# Substitutions in a minibinder against 5-formyltetrahydrofolate cyclo-ligase

The starting design was a 66-residue helical minibinder set against 5-formyltetrahydrofolate cyclo-ligase from Bacillaceae. All structures and binding effects described here were computed, not measured.

Target sequence: MNKKLMRRQMTQDLRELDYLQYAHLSYQIGEQLYKTTDWENAETIGITVSRFPEVDTWSIIRMAWRQGKKVTIPKSDPLQKEMLFYQIESFLQMEKGYSDLYEPNTKETKLFLKQEIDLLIVPGLVFTKEGYRLGFGGGFYDRFLSDYHGNTVSLAFTKQIKEKIPTDYYDLPVQKIVTDSMLIDCLNKA

Starting design: MTEFEKEFEKKLKEIAEYAKDAAQYLYELFQEYKEAAKKGEGEKLEKEIRKLLKAFLNGEDLKDVE

Co-folded model of the target and the binder:
Amino acid sequence: MNKKLMRRQMTQDLRELDYLQYAHLSYQIGEQLYKTTDWENAETIGITVSRFPEVDTWSIIRMAWRQGKKVTIPKSDPLQKEMLFYQIESFLQMEKGYSDLYEPNTKETKLFLKQEIDLLIVPGLVFTKEGYRLGFGGGFYDRFLSDYHGNTVSLAFTKQIKEKIPTDYYDLPVQKIVTDSMLIDCLNKA
Amino acid sequence: MTEFEKEFEKKLKEIAEYAKDAAQYLYELFQEYKEAAKKGEGEKLEKEIRKLLKAFLNGEDLKDVE
Repeated sequence: MNKKLMRRQMTQDLRELDYLQYAHLSYQIGEQLYKTTDWENAETIGITVSRFPEVDTWSIIRMAWRQGKKVTIPKSDPLQKEMLFYQIESFLQMEKGYSDLYEPNTKETKLFLKQEIDLLIVPGLVFTKEGYRLGFGGGFYDRFLSDYHGNTVSLAFTKQIKEKIPTDYYDLPVQKIVTDSMLIDCLNKA
Repeated sequence: MTEFEKEFEKKLKEIAEYAKDAAQYLYELFQEYKEAAKKGEGEKLEKEIRKLLKAFLNGEDLKDVE
């Protein structure tokens, strides 16, 4: 199955979640995340601002601030072919991109270096138990991960876990996946 | 609005439904194209955007397009 078809099928499947299911399952994922040592030990997190039907990260961002953590969110620069993270201290420091995607207002926010991010919450649409991901088409996280040495965790509804996805030679797996039902440790799999 | 711009916006809307990061990337390049086109300098970016669109619709991620 090619990437385009798999993305379309998973997006359609996820949109069948009613909002009450979506909200509750996202809450359970957050609660599981907060119990990890990766979360407990992180002083600075990198995380995307989610769009339905992705796992809700808005509540996770609020919890991070409540716990005194710094929150950084990404902005891609297509001309320089890079993805950079900027600290937000409120949602008012964001601006709306295309199709309700939120990005940092770089005039009002501080750039953080890759090595300053202790925990990276890596987005994806489909995942394997080995930690490989089918993302949202940009491929920026695979490039970002090539020299990122902090902890990586992905958030997924259980239905986003598949046995196999199309992968490229240079794709890098995440270390853990938190789902609504379990914590998957991707590093200890054969 | 040019034929390129109409074609691009139609395809971008479709892509945004399932590949939000690709859509945002292409949207930002399109804004750069529009600024360059106001100065008569849009041809290079139009070619780049068309190349990226073709590659993405053929199953590549945008980072892999050279």

The binder's first helix lay against target Y98 and the basic residues K4, R7, R8 and R15. Its second helix ran from target F136 to P78 and L79, and its tail followed the target's glycine-rich loop, G137 to G139. Below, residues belong to the binder unless marked as the target's.

## 1. A19Q+Q24N+Y27L

Predicted affinity following A19Q+Q24N+Y27L turned out lower than that of the starting design. Q19 gained a hydrogen bond to target R7, but the shorter N24 bonded to target S99 instead of the Y98 backbone. Although L27 still touched target Y98, L12 and A23 no longer did, so a poorer fit around that ring may have been responsible.

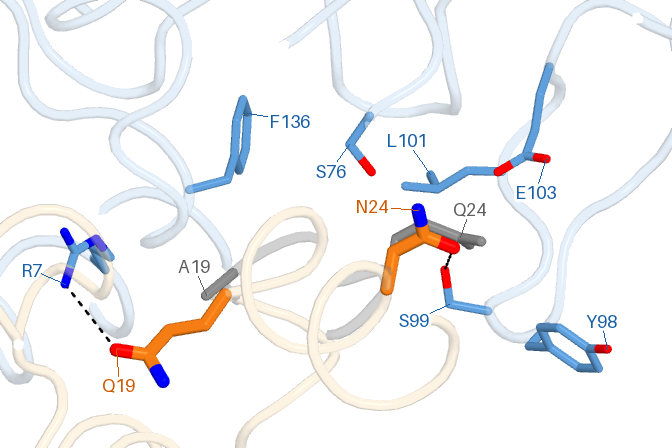
Q24N and A19Q near target R7, Y98 and S99, with old side chains gray, new ones orange and target residues blue. Only one of the repeated predictions is pictured each time, with dashes for its possible hydrogen bonds; a bond that most other predictions lack is treated as absent in the text.

## 2. K20R

After K20R, the binder was expected to bind as before. Arginine kept the lysine's salt bridge to target E54 and its packing on target L101 and F136, as suited another long, positive side chain. The starting design was retained.

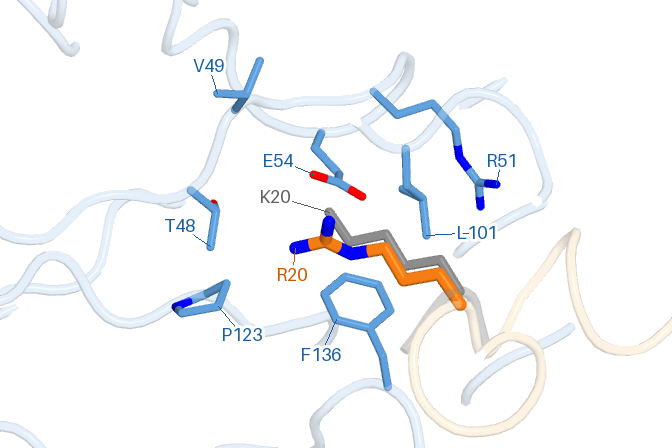
K20R among target E54, L101 and F136.

## 3. E28K

In short, E28K was predicted to improve binding. On the second helix, E28 had placed a negative charge beside target E103. Lysine formed a salt bridge there, hydrogen-bonded to target S76 and its backbone, and still packed on target P78. Turning repulsion into attraction probably explained the gain, and this mutant became the best design so far.

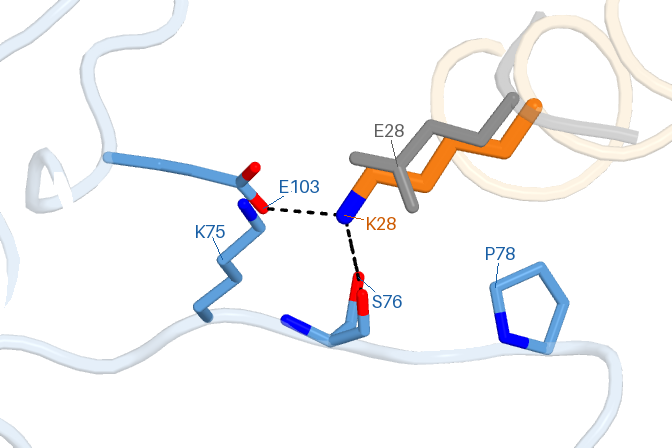
E28K beside target S76, P78 and E103.

## 4. A19P+L29V+G59A

The A19P+L29V+G59A mutant was predicted to have far lower affinity than the best design so far. It could not be placed reliably on the target. L29 had packed on target P78 and L79, which a shorter valine might not reach, while proline and alanine may have strained the loops at positions 19 and 59.

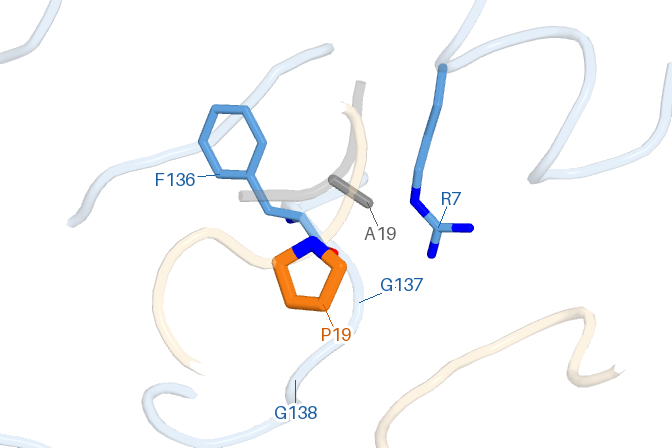
A19P near target R7 and F136.

## 5. A16V+E17A+Y18L

Predicted affinity following A16V+E17A+Y18L was far lower, and the binding mode became uncertain. These residues ended the first helix, where A16 had touched target R51 and Y98, E17 had paired with target R15, and Y18 had lain against target K4, R7 and R8. An aromatic ring suits such long basic side chains, but its loss could not be separated from the other changes.

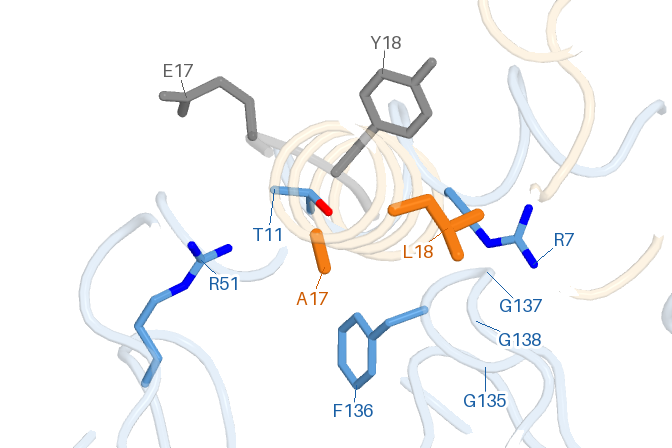
Y18L and E17A, overlaid on the earlier pose, near target R7, T11 and R51.

## 6. L12N

After L12N, the binder was expected to bind far more loosely. L12 had packed from the first helix onto target Y98, and with asparagine no dependable complex emerged. A small polar amide probably served poorly against that ring, and may also have destabilized the binder's fold.

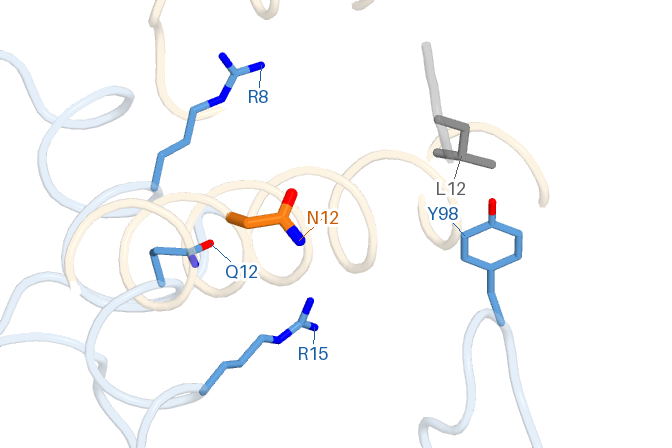
L12N, overlaid on the earlier pose, near target Y98 and R15.

## 7. L57D

For L57D, the prediction was essentially no change. On the third helix, leucine had only grazed target K4, whereas aspartate formed a salt bridge with it. Exposed ion pairs often gain little over contact with water, which may have applied here. The substitution was set aside.

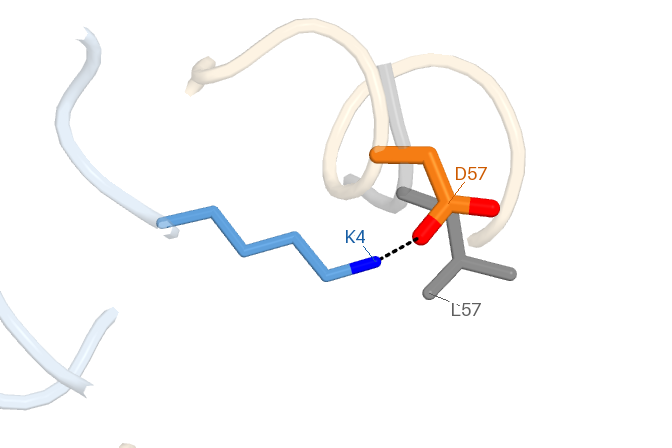
L57D beside target K4.

## 8. A19V+D21Y+L62Q

Compared with the best design so far, A19V+D21Y+L62Q was predicted to have far lower affinity, and its position on the target was unresolved. D21 and L62 had made backbone hydrogen bonds to target F136 and G137, respectively, and A19 sat near target F136. Such bonds require a close approach, which the bulkier valine or tyrosine may have obstructed.

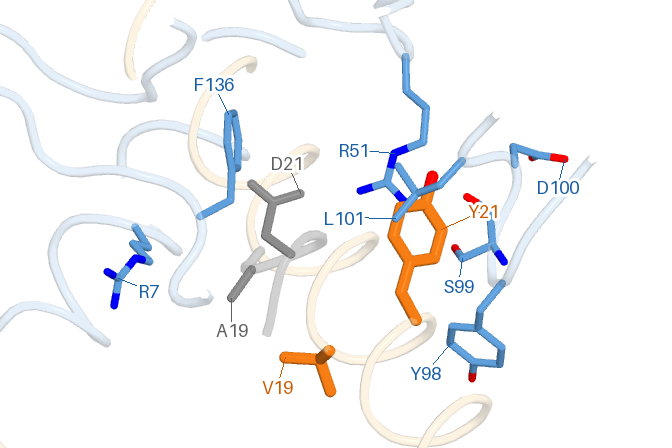
D21Y and A19V, overlaid on the earlier pose, near target R7, L101 and F136.

## 9. K20G+K63A+E66D

Computed affinity following K20G+K63A+E66D turned out higher. G20 gave up the salt bridge to target E54, and A63 the one to target D168. In exchange, the A63 backbone hydrogen-bonded to target G138 and R143, and D61 packed on target G137 and G139. D66 only brushed target K81. A closer fit along the glycine-rich loop plausibly outweighed the lost ion pairs, although no substitution could be credited alone. All three were carried forward.

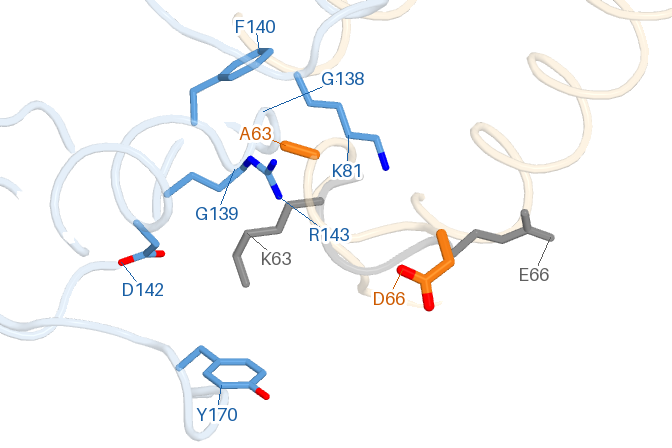
K63A and E66D near target K81, G138, G139 and R143.

## 10. L29G+E32H+D61A

After L29G+E32H+D61A, the binder was predicted to bind much more weakly. H32 still touched target L79, but G29 lost most of the leucine's packing on target P78 and L79. A61 surrendered the salt bridges to target K3 and R7, and the backbone bond from D21 to target F136 disappeared. Both hydrophobic and charged anchoring therefore seemed to suffer.

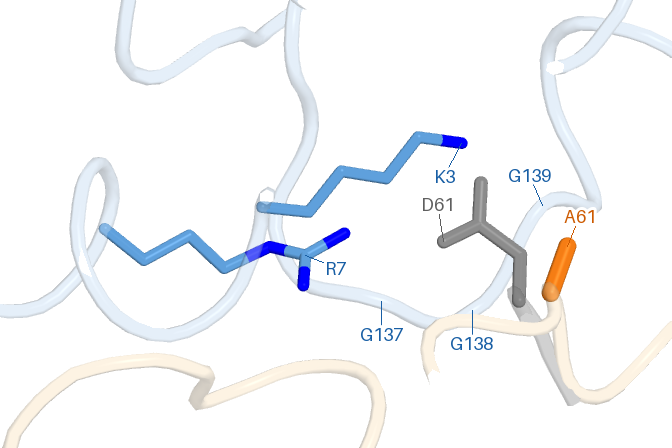
D61A near target K3, R7 and G137 to G139.

## 11. N58E

N58E left predicted binding essentially unchanged. Neither residue at this third-helix position made lasting contact with the target, so the added charge presumably faced solvent. It was not kept.

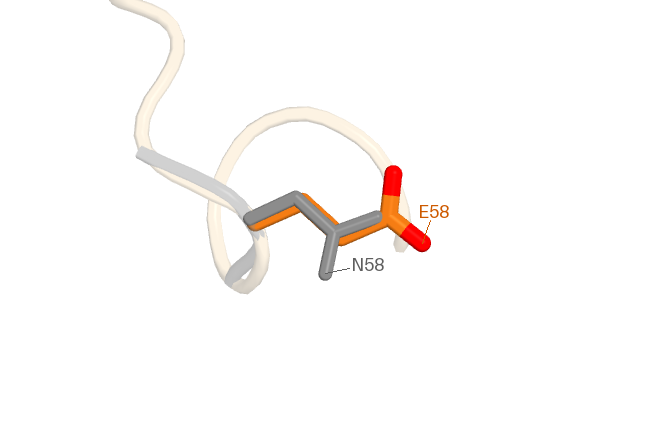
N58E, with no target residue close enough to be drawn.

## 12. K11E+G20P+A63P

The K11E+G20P+A63P mutant's modelled affinity fell far below that of the best design so far. Position 11 stayed clear of the target, and P20 packed on target R51, L101 and F136. P63, however, lost the backbone bonds to target G138 and R143. Proline lacks an amide hydrogen and restricts the backbone, making the prolines the likelier causes.

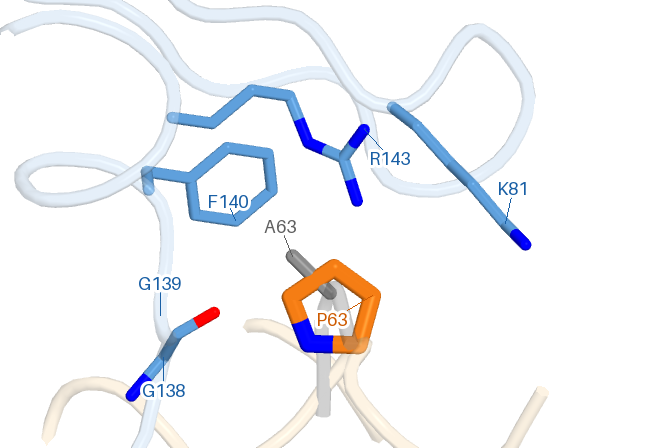
A63P against target G138, G139 and R143.

## 13. K13H+Q24F+V65K

Predicted affinity following K13H+Q24F+V65K turned out lower. F24 packed broadly on target G97, Y98, L101 and E103 but could not reproduce glutamine's hydrogen bond to the target Y98 backbone. K65 lost valine's backbone bond to target K81, while position 13 remained marginal. The added packing apparently did not repay the lost bonds.

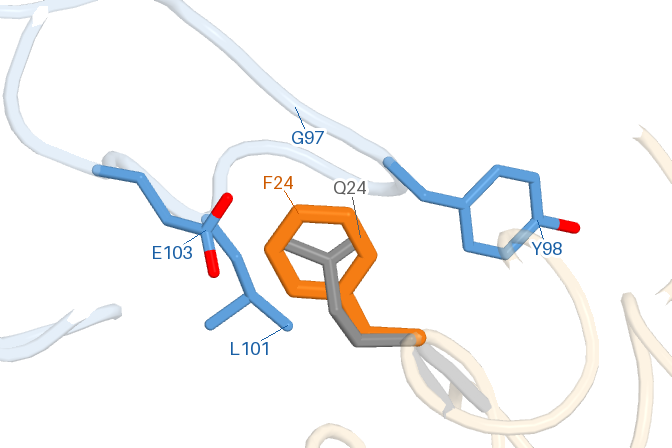
Q24F among target G97, Y98, L101 and E103.

## 14. D21V+A22N+D66Q

After D21V+A22N+D66Q, the binder was expected to bind far less tightly. D21 and A22, at the start of the second helix, had both paired backbone to backbone with target F136. V21 lost that contact, and N22 bonded instead through its side chain to the backbone of target F136 and G138. Y18 also left target K4 and R7, while position 66 changed little. Disrupted backbone pairing seemed the most plausible cause.

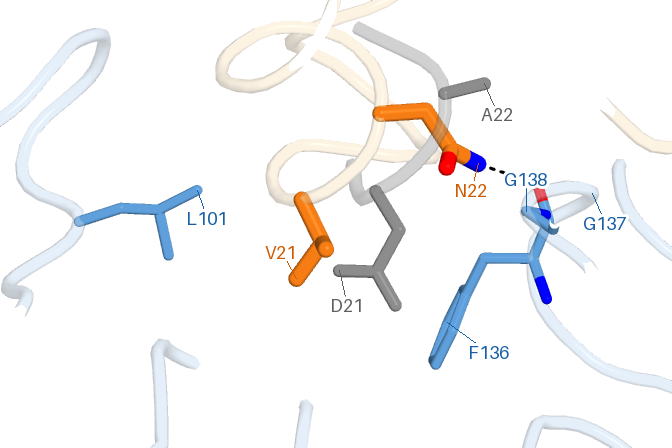
A22N and D21V near target L101 and F136 to G138.

## 15. E32Y

The predicted outcome for E32Y was much worse binding, with no well-defined complex. E32 had rested on target L79, a contact that histidine had preserved in mutant 10. Tyrosine may have been too large, but the contacts did not explain so severe an effect.

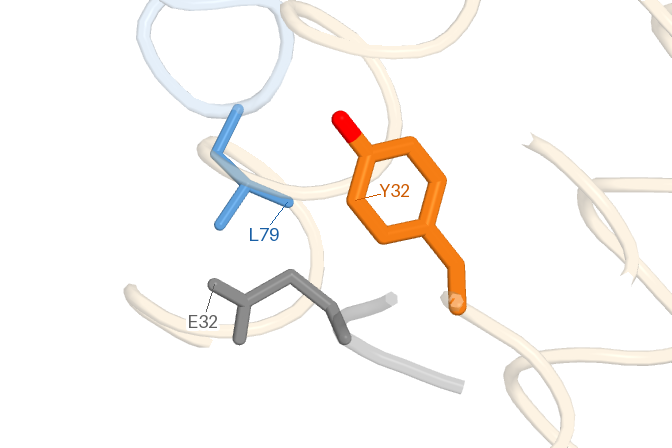
E32Y, overlaid on the earlier pose, beside target L79.

## 16. Y18F+Y25N+D61K

The computed affinity of Y18F+Y25N+D61K was far lower than that of the best design so far. F18 kept target R7 but left K4 and R8, and N25 offered less surface to target P78 and F140. K61 exchanged salt bridges with target K3 and R7 for others with target D142 and D171. As in mutant 10, removing D61 coincided with loss of the D21 backbone bond to target F136, suggesting that the aspartate helped to seat the binder.

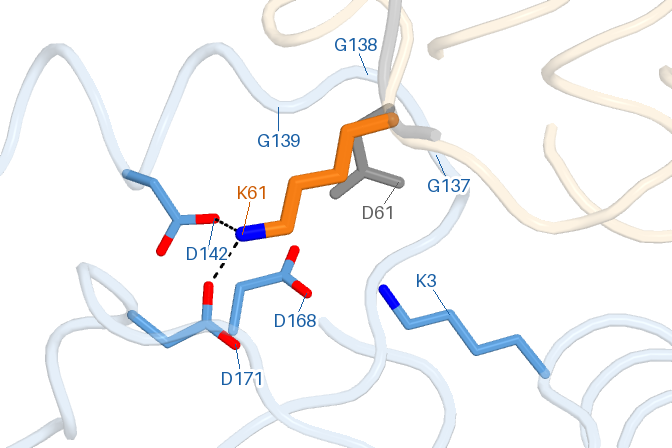
D61K among target K3, D142 and D171.

## 17. E9I+K11E+L57D

Predicted affinity following E9I+K11E+L57D turned out higher, and all three substitutions were kept. D57 again paired with target K4, while positions 9 and 11 on the first helix made no persistent target contact. Since L57D alone had been neutral in an earlier background, the salt bridge was an incomplete explanation. Removing K11, which had approached target K4 in mutant 7, may have relieved repulsion.

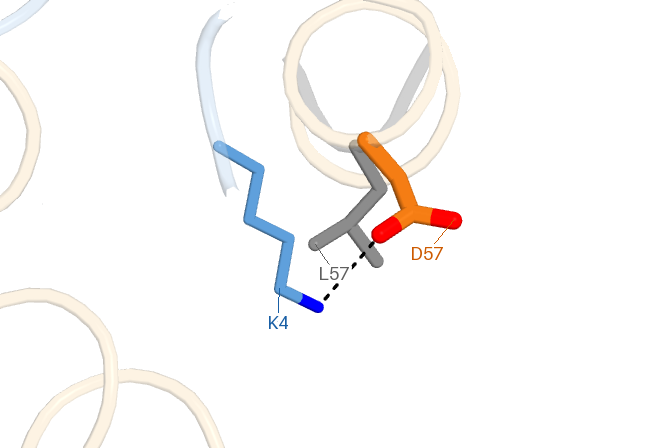
L57D next to target K4.

## What the target required of a binder

The best design overall carried E9I+K11E+K20G+E28K+L57D+K63A+E66D. It was predicted to bind far better than the starting design, through a confidently modelled interface.

Final design: MTEFEKEFIKELKEIAEYAGDAAQYLYKLFQEYKEAAKKGEGEKLEKEIRKLLKAFDNGEDLADVD

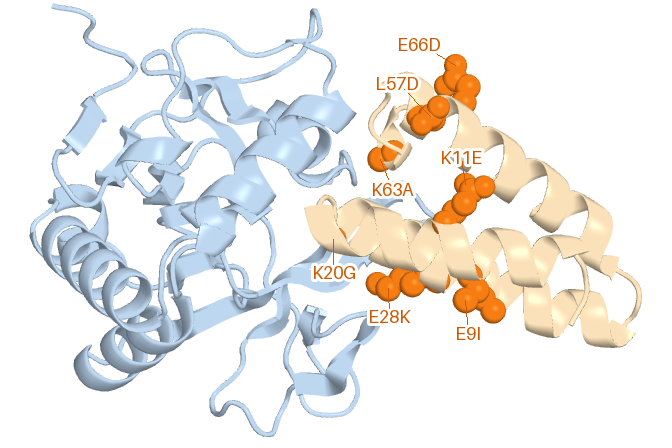
The final complex, with the target pale blue, the binder pale orange and side chains that differ from the start as orange spheres.

The clearest preferences in the predictions came from single substitutions: lysine at position 28 facing target E103 and S76, hydrophobic leucine at 12 against target Y98, and glutamate rather than tyrosine at 32.

Combined substitutions gave less certain guidance. They favored backbone pairing of D21 and A22 with target F136, and of L62 and a small A63 with the target's glycine-rich loop. They also supported tyrosines at 18 and 25, glutamine at 24 for the target Y98 backbone, leucine at 29 on target P78 and L79, and aspartate at 61 facing target R7, perhaps aided by D57 at target K4. The predictions disfavored mutants that placed proline or added bulk near the backbone pairings, or that traded hydrogen bonds for packing alone.